The target is a bacterial DUF1330 domain-containing protein: MNKQNLSRRQFLGSSSAAGLAIASGLGVTQSANAHVVEINAISPTQEQLQEFLALPEQPVVMVNLLKFKADGGAAEYAKYSAGVGPLLEKVGARIIFSSTTAMCFLGNGDWDAIALVEYPRPAALLQMSSSPEYQAIAGFRQDGLAGQINYAVWQNA

The starting binder is a nanobody, numbered sequentially along its chain: QVQLQESGGGLVQPGGSLRLSCAASGLTGEILYMSWYRQAPGKERELVATTVYYFGGEQYADSVKGRFTISRDNAKNTVSLQMNSLKPEDTAVYYCNLMTIDLTTSEEYWGQGTQVTVSS

This is the structural model for those sequences.
Amino acid sequence: MNKQNLSRRQFLGSSSAAGLAIASGLGVTQSANAHVVEINAISPTQEQLQEFLALPEQPVVMVNLLKFKADGGAAEYAKYSAGVGPLLEKVGARIIFSSTTAMCFLGNGDWDAIALVEYPRPAALLQMSSSPEYQAIAGFRQDGLAGQINYAVWQNA
Amino acid sequence: QVQLQESGGGLVQPGGSLRLSCAASGLTGEILYMSWYRQAPGKERELVATTVYYFGGEQYADSVKGRFTISRDNAKNTVSLQMNSLKPEDTAVYYCNLMTIDLTTSEEYWGQGTQVTVSS
Repeated sequence: MNKQNLSRRQFLGSSSAAGLAIASGLGVTQSANAHVVEINAISPTQEQLQEFLALPEQPVVMVNLLKFKADGGAAEYAKYSAGVGPLLEKVGARIIFSSTTAMCFLGNGDWDAIALVEYPRPAALLQMSSSPEYQAIAGFRQDGLAGQINYAVWQNA
Repeated sequence: QVQLQESGGGLVQPGGSLRLSCAASGLTGEILYMSWYRQAPGKERELVATTVYYFGGEQYADSVKGRFTISRDNAKNTVSLQMNSLKPEDTAVYYCNLMTIDLTTSEEYWGQGTQVTVSS
């Protein structure tokens, strides 16, 4: 397999046969090439947006795994953070957990921060992100991040 | 009421170009995405291209990548599809699709369609 062809389709990296999914960065084995942090400039697909809008109308938690650009990325992202709070409040969302990574304890993920944001309904995120007010600060987020992964999750009782 | 006004379809020879346009009016919410779909006779409607207003991502069906370009004019709420290097397989009715979102609902709208015919 040509190395260039493989890296075009898949993120680099691999993991050993993992013991516990809870303790690892999922313990899931993909192709021999492990992924690298995905570039922040890519938006969700139309299909992802449709699936997201089809989720039950109930509170949803967005998990943000964030990697900052090395040259001033954290400072640029902080401009976004300063602006987004009022917008979250306007749609009834709230930051329920914000963090800075102390270390990767198991696995080889390289994330700088993890944040959890609760939205009252999935549509609230898209209402906020599509608004002119959000678009005015969205550039700070894009310019601050080298990569991100976002999950929509249900909080268990 | 929301209306989608499509234009630009027609007859063209293989290898030719067309530019489709779709203007949205009467919007009461924000645009989440605008898309072009197409439907050839006897086939299912398929997604051709999308522009997503979340960071402005653009997506294309594999069959049109490199030949078609979606673009938008936010001030006019208009989306366009530049179609180059047209093939007989591109013959279809092309539909504009709009998804809107506000604080209470999301809504989908469809244009009436415009015929594109690539002559054999």

All structures and binding outcomes here are computed predictions, and none comes from an assay.

What does Glu30Asn + Phe55Tyr do to the starting nanobody? Predicted binding is stronger. In CDR1, Asn30 rests against target Ser130 just as the glutamate did. In CDR2, Phe55 lay against target Ser43, whereas Tyr55 reaches Ile42 and Ala138. Those nonpolar partners plausibly suit an aromatic ring, though the removal of a charge at position 30 may also matter. This mutant becomes the current lead.

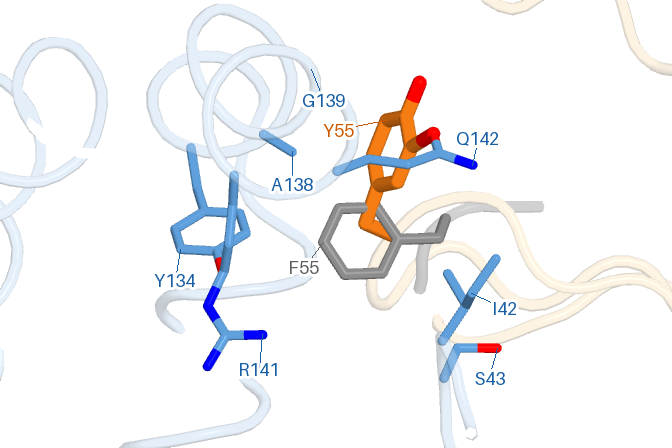
Phe55Tyr near target Ile42, Ser43 and Ala138, with the old side chain gray, the new one orange and target residues blue. Only one of the repeated predictions is pictured each time, with dashes for its possible hydrogen bonds; the discussion ignores those that don't recur across predictions.

How does the current lead respond to Leu32Gln + Tyr55His? The pair is predicted to destabilize the complex severely. The mutant has no reliable placement on the target, so its contacts cannot be read. Binder Leu32 had touched target Leu126, and Tyr55 had covered target Ile42 and Ala138. More polar replacements probably match these greasy surfaces poorly.

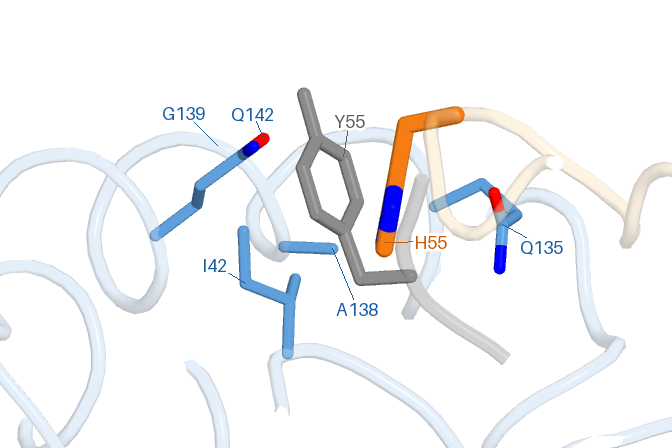
Tyr55His laid onto the current lead's pose, near target Ile42 and Ala138.

What follows from Gln59Tyr + Asp102Tyr? Predicted binding is weaker. In CDR2, Gln59 touched target Thr45 and hydrogen-bonded to the backbone of Gln46. Tyr59 instead lies along target Ser43, Pro44 and Thr45, bonding to the backbone of the first two. CDR3 position 102 only grazes target Gln127 either way, and binder Tyr55 picks up target Gln148. The added contacts do not explain the decline, although the lost bond to Gln46 may contribute.

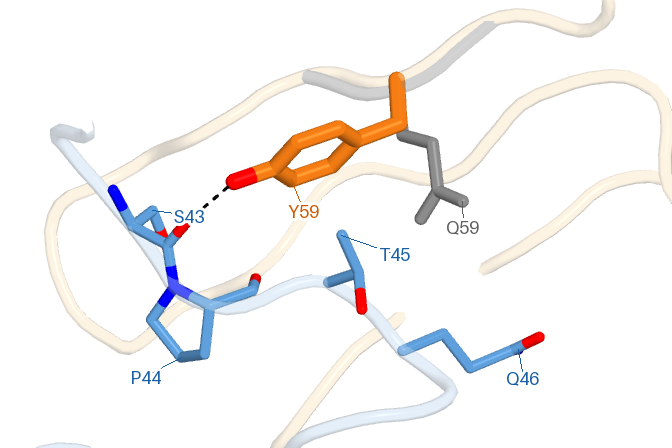
Gln59Tyr beside target Ser43, Pro44, Thr45 and Gln46.

How does Thr50Tyr + Asp102Leu compare with the current lead? It is predicted to be roughly neutral. In CDR2, Thr50 both touched and hydrogen-bonded to target Gln46. Tyr50 lies against target Thr45 and Gln46 but bonds to the backbone of Pro44, while Leu102 makes no lasting contact. Binder Leu32 and Tyr53 gain packing on target Leu53 and Gln135, respectively, but binder Val52 leaves target Leu49 and Gln59 loses its backbone bond. Gains and losses seem to cancel, and neither swap is kept.

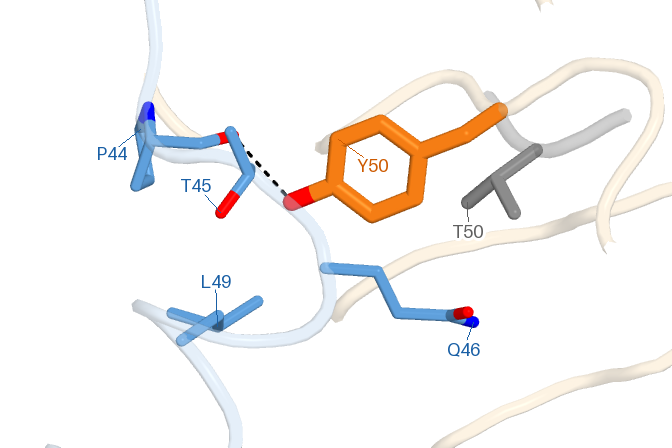
Thr50Tyr with target Pro44, Thr45, Gln46 and Leu49.

What is the effect of Tyr33Asn + Ile101Ser? The combination is predicted to be strongly deleterious, with no dependable binding geometry. Tyr33 in CDR1 had covered target Gln46 and Leu49 and hydrogen-bonded to Gln50. Ile101 in CDR3 had sat against target Ala123 and Leu126. Both replacements are smaller and more polar, so the likely cost is nonpolar contact with two helical stretches at once.

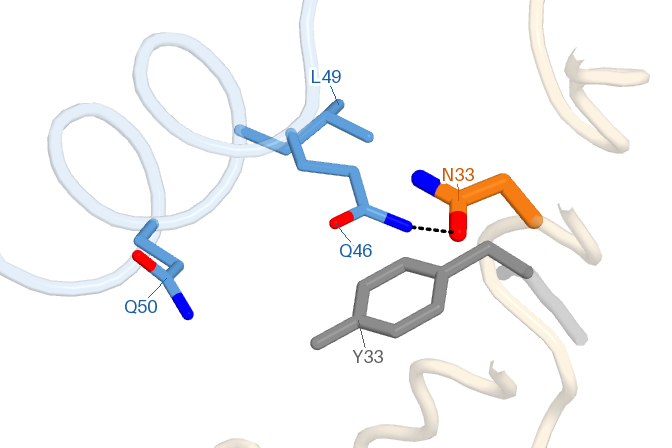
Tyr33Asn near target Gln46, Leu49 and Gln50.

What if the pairing is Tyr33Asn + Tyr53Pro? Predicted binding is weaker. Asn33 still touches target Leu49 and hydrogen-bonds to Gln46 in place of Gln50. In CDR2, Pro53 loses the backbone bond that Tyr53 made to target Gln135, perhaps because proline restricts the loop and has no amide hydrogen to donate. Binder Ser35 also loses its bond to target Gln46, and Val52 its contact with target Leu49. The drop is milder than in the previous mutant, which casts suspicion on Ile101Ser there.

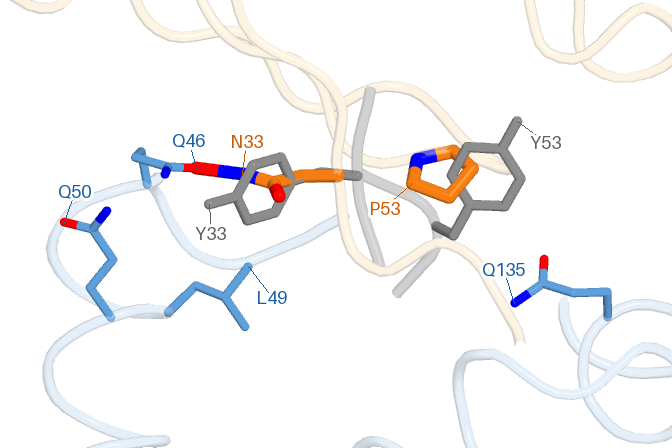
Tyr33Asn + Tyr53Pro with target Gln46, Leu49, Gln50 and Gln135.

How does Leu32Pro + Thr104Val fare? It is predicted to destabilize the complex greatly, and its position on the target is uncertain. Thr104 in CDR3 had only brushed target Arg121, whereas binder Leu32 had packed against target Leu126. Proline shortens that side chain and may distort CDR1, making it the likelier culprit.

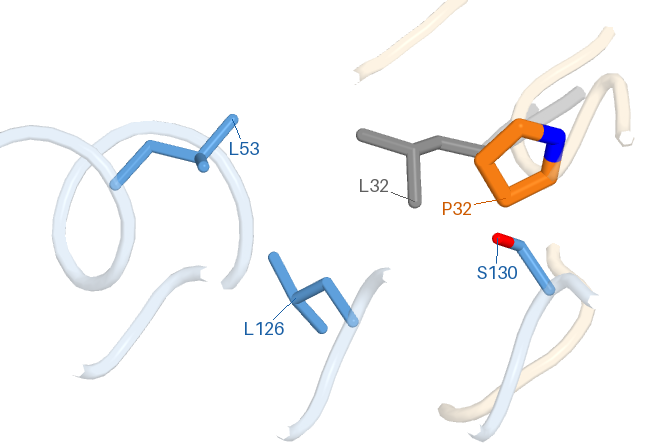
Leu32Pro laid onto the current lead's pose, near target Leu53, Leu126 and Ser130.

What comes of Thr50Asn + Tyr53Lys? The pair is predicted to be deleterious. Asn50 preserves both the packing and the hydrogen bond that threonine had with target Gln46. Lys53 only skims target Ser130 and Gln135, without the former backbone bond to Gln135. The visible loss is at binder position 53, a reminder that changing a side chain can disturb a main-chain interaction.

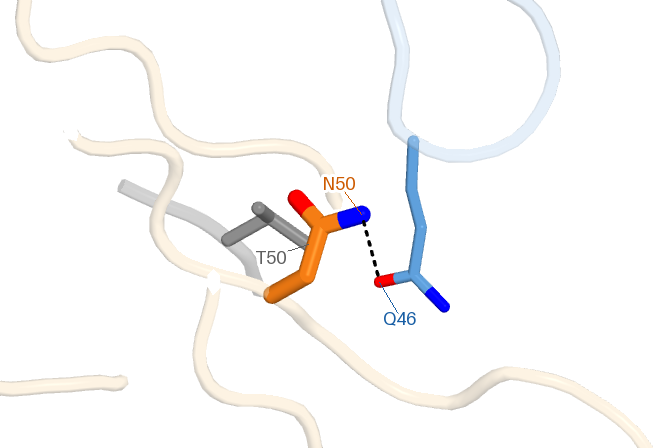
Thr50Asn beside target Gln46.

What happens with Leu32Phe + Tyr53Arg? Predicted binding is much weaker, and no trustworthy arrangement emerges. Phenylalanine keeps binder position 32 nonpolar but may be too bulky beside target Leu126. Arginine puts a long, charged side chain where the binder's backbone had bonded to target Gln135. Either could be responsible.

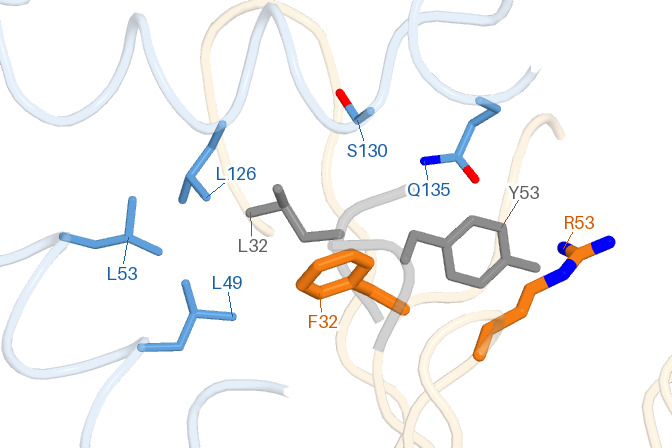
Leu32Phe + Tyr53Arg with target Leu49, Leu53, Leu126, Ser130 and Gln135.

What does Ser35Gln + Asn97Tyr + Leu103Gln bring? A large destabilization of the complex is predicted. Gln35 retains serine's hydrogen bond to target Gln46, but Tyr97 loses asparagine's faint contact with that residue. In CDR3, Gln103 gives up the backbone bond to target Gln127 and merely brushes it and Arg121. Binder Tyr33 gains a bond to target Gln46, yet Thr50 lets go of that residue entirely and Val52 leaves target Leu49. Larger side chains at binder positions 35 and 97 may crowd the pocket that receives Gln46.

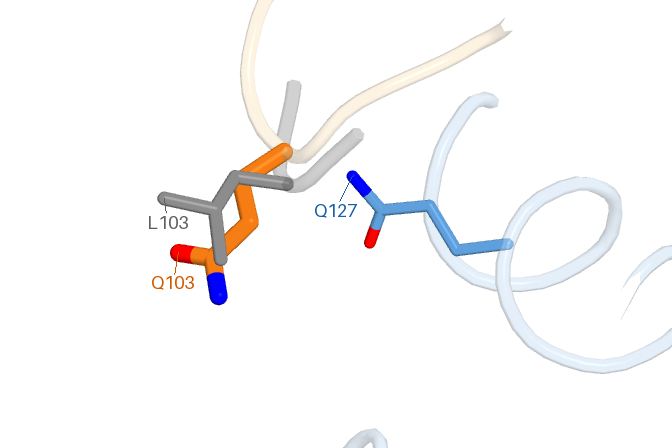
Leu103Gln beside target Gln127.

How does the current lead take Thr50Arg + Tyr54Trp + Tyr55Lys? The trio is predicted to be highly deleterious, leaving the binding mode unresolved. It alters three CDR2 contacts: Thr50 with target Gln46, Tyr54 with target Pro44, Leu125 and Ser129, and Tyr55 with target Ile42 and Ala138. Two new positive charges and a larger ring probably fit this mostly uncharged surface badly.

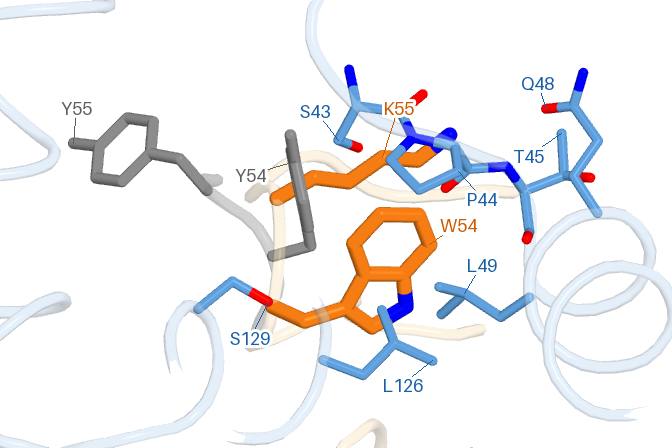
Tyr54Trp + Tyr55Lys laid onto the current lead's pose, near target Ser43, Pro44, Leu126 and Ser129.

What about Tyr55Asn + Ile101Ser? Predicted binding is far weaker. Asn55 bonds to the backbone of target Ile42 and touches Ser43, but lacks the ring's packing on Ile42 and Ala138. Ser101 no longer holds target Ala123 or Leu126, and binder Thr50 loses its grip on target Gln46. New contacts from binder Leu32 to target Leu53 and binder Leu103 to target Gln127 do not compensate. One added hydrogen bond appears to be a poor trade for two nonpolar patches.

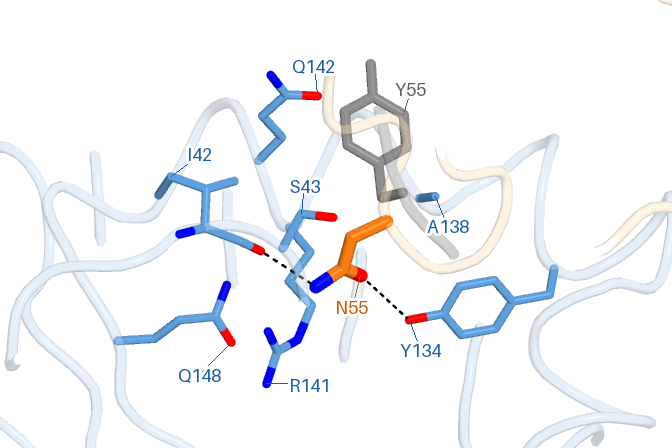
Tyr55Asn near target Ile42, Ser43, Tyr134 and Ala138.

Where does Thr50His + Thr104Gln leave the complex? It is predicted to be much less stable. His50 touches target Gln46 without threonine's hydrogen bond. Gln104 grazes target Gln127 instead of Arg121, and binder Tyr53 gains packing on target Gln135. These changes do not account for so large a drop, since the Tyr50 mutant gave up the same bond, albeit for another, and was roughly neutral.

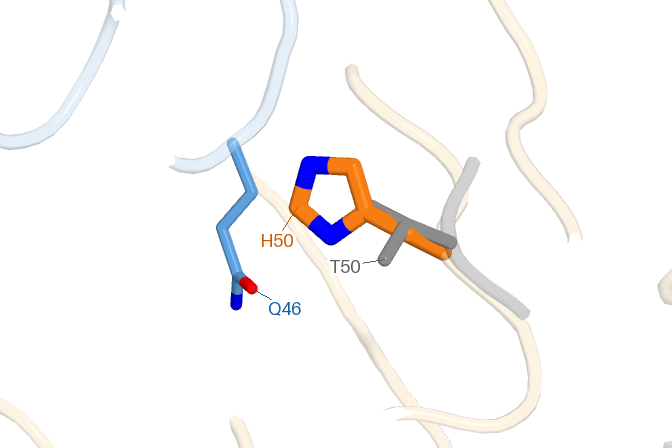
Thr50His beside target Gln46.

What is the result of Tyr53Thr + Leu103Pro? The pair is predicted to stabilize the complex. Thr53 keeps the backbone bond to target Gln135 and adds packing against it. Pro103 keeps the backbone bond to target Gln127, which proline can do through its carbonyl. A compact threonine may sit more snugly here and proline may stiffen CDR3, though their shares cannot be separated. This mutant is now the current lead.

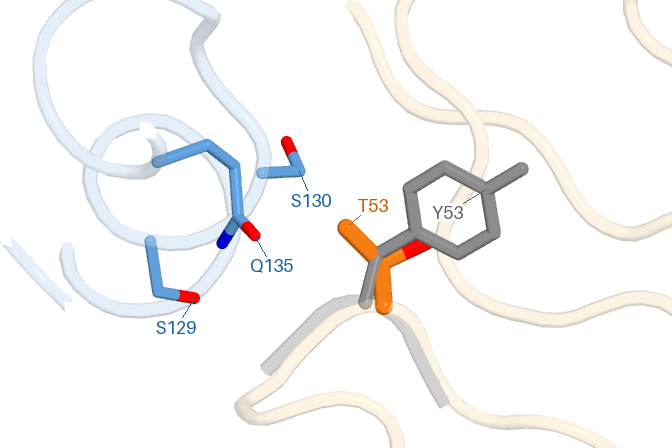
Tyr53Thr with target Ser129, Ser130 and Gln135.

What does Tyr33Ser + Val52Ile + Tyr54Pro do on this background? It is predicted to be beneficial. Tyr33 had packed on target Gln46 and bonded to Gln50, whereas Ser33 bonds directly to Gln46. Ile52 meets target Pro44 and Thr45, where valine met Ser43 and Leu49. Pro54 gives up tyrosine's contacts with target Ser43, Pro44 and Ser129, including a backbone bond, and settles against Leu126.

Elsewhere, binder Tyr55 moves from target Ala138 to Ser43 and loses a bond to Arg141, and framework Tyr37 loses its bond to target Gln46. Binder Met99 and Ser106 gain target Gln50 and Leu53, respectively. Removing two large rings may let the loops seat more closely. All three swaps join the current lead.

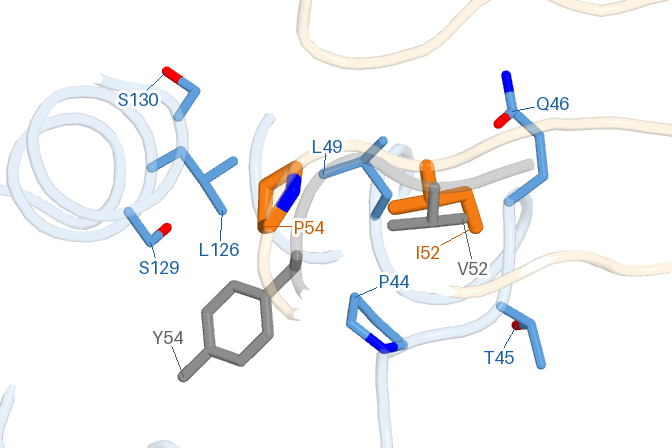
Val52Ile + Tyr54Pro near target Pro44, Thr45, Leu49, Leu126 and Ser129.

How does Leu32Phe + Ser33Glu perform? Predicted binding is much weaker. Phe32 extends beyond target Leu126 to Leu49 and Leu53, and Glu33 adds packing to the existing bond with target Gln46, but the nanobody shifts. Binder Tyr37 bonds to target Gln46 while Thr50 stops doing so, and Ile52 trades target Thr45 for Leu49. Binder Pro54 gains target Tyr134, and Thr53 leaves target Ser130. The extra bulk probably pushes CDR2 out of its earlier fit.

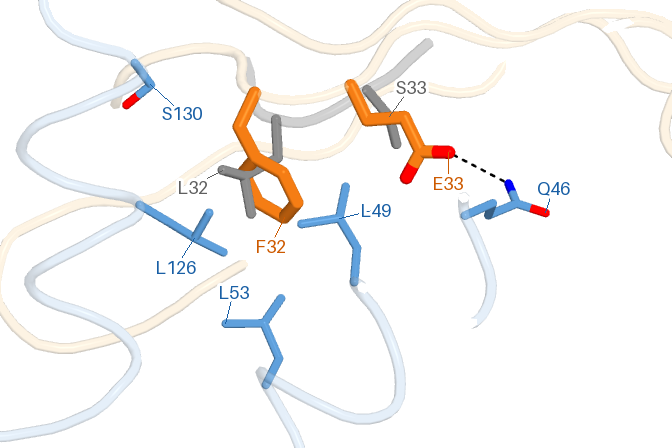
Leu32Phe + Ser33Glu with target Gln46, Leu49, Leu53, Leu126 and Ser130.

What changes with Ser33Asn + Glu108Gln? The swaps are predicted to destabilize the complex. Asn33 keeps the bond to target Gln46 and adds contact with Leu49, while CDR3 position 108 scarcely reaches target Gln50 before or after. Binder Tyr37 again replaces Thr50 as a bonding partner of target Gln46. On this background, a residue larger than serine may disturb that network, though the lost charge at 108 could also count.

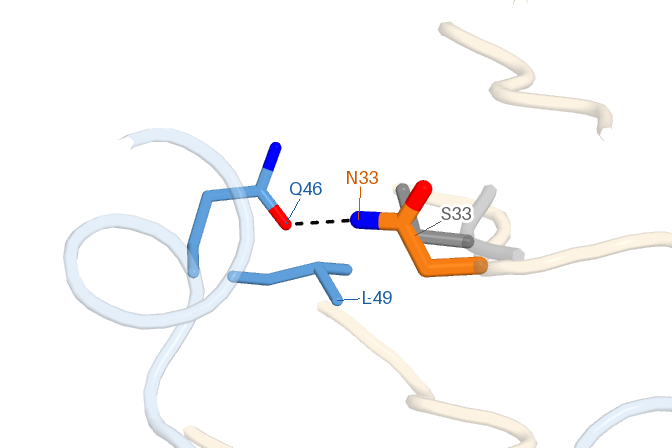
Ser33Asn beside target Gln46 and Leu49.

The best design overall carries Glu30Asn + Tyr33Ser + Val52Ile + Tyr53Thr + Tyr54Pro + Phe55Tyr + Leu103Pro. Its interface is modelled with confidence, and its predicted binding is far stronger than that of the starting nanobody: QVQLQESGGGLVQPGGSLRLSCAASGLTGNILSMSWYRQAPGKERELVATTITPYGGEQYADSVKGRFTISRDNAKNTVSLQMNSLKPEDTAVYYCNLMTIDPTTSEEYWGQGTQVTVSS

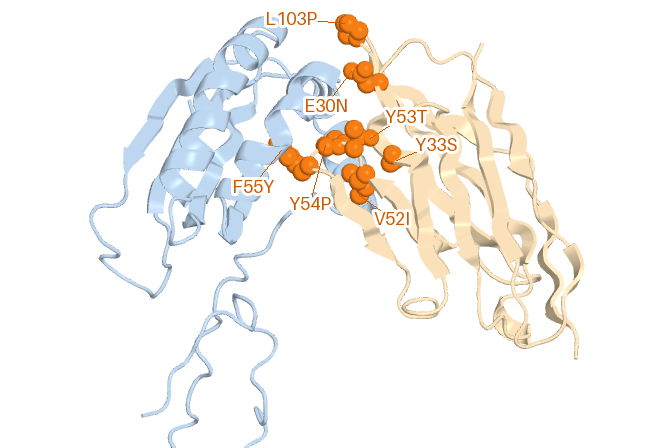
The final complex, with the target pale blue, the binder pale orange and side chains that differ from the start as orange spheres.

What does this target want from a binder? The predictions favor a close fit around target Gln46, with small hydroxyl side chains at binder positions 33 and 50, packing from Leu47 and a bond from Gln59 to the Gln46 backbone. They favor moderately sized nonpolar residues around target Leu126, supplied by binder Leu32, Pro54 and Ile101. In CDR2, the preferred set also has Ile52 against target Pro44 and Thr45, a compact Thr53 holding target Gln135, and an aromatic Tyr55 against target Ser43, Pro44, Tyr134 and Arg141. In CDR3, Pro103 ends up with a backbone bond to target Arg121.

The predictions disfavor replacing binder Leu32, putting serine at 101, exchanging Tyr55 for histidine, lysine or asparagine, and adding positive charge at 50 or 53. Because every mutant combines swaps, these preferences are inferences from combinations. They favor keeping the nonpolar patches covered and the Gln46 pocket uncrowded over simply adding contacts.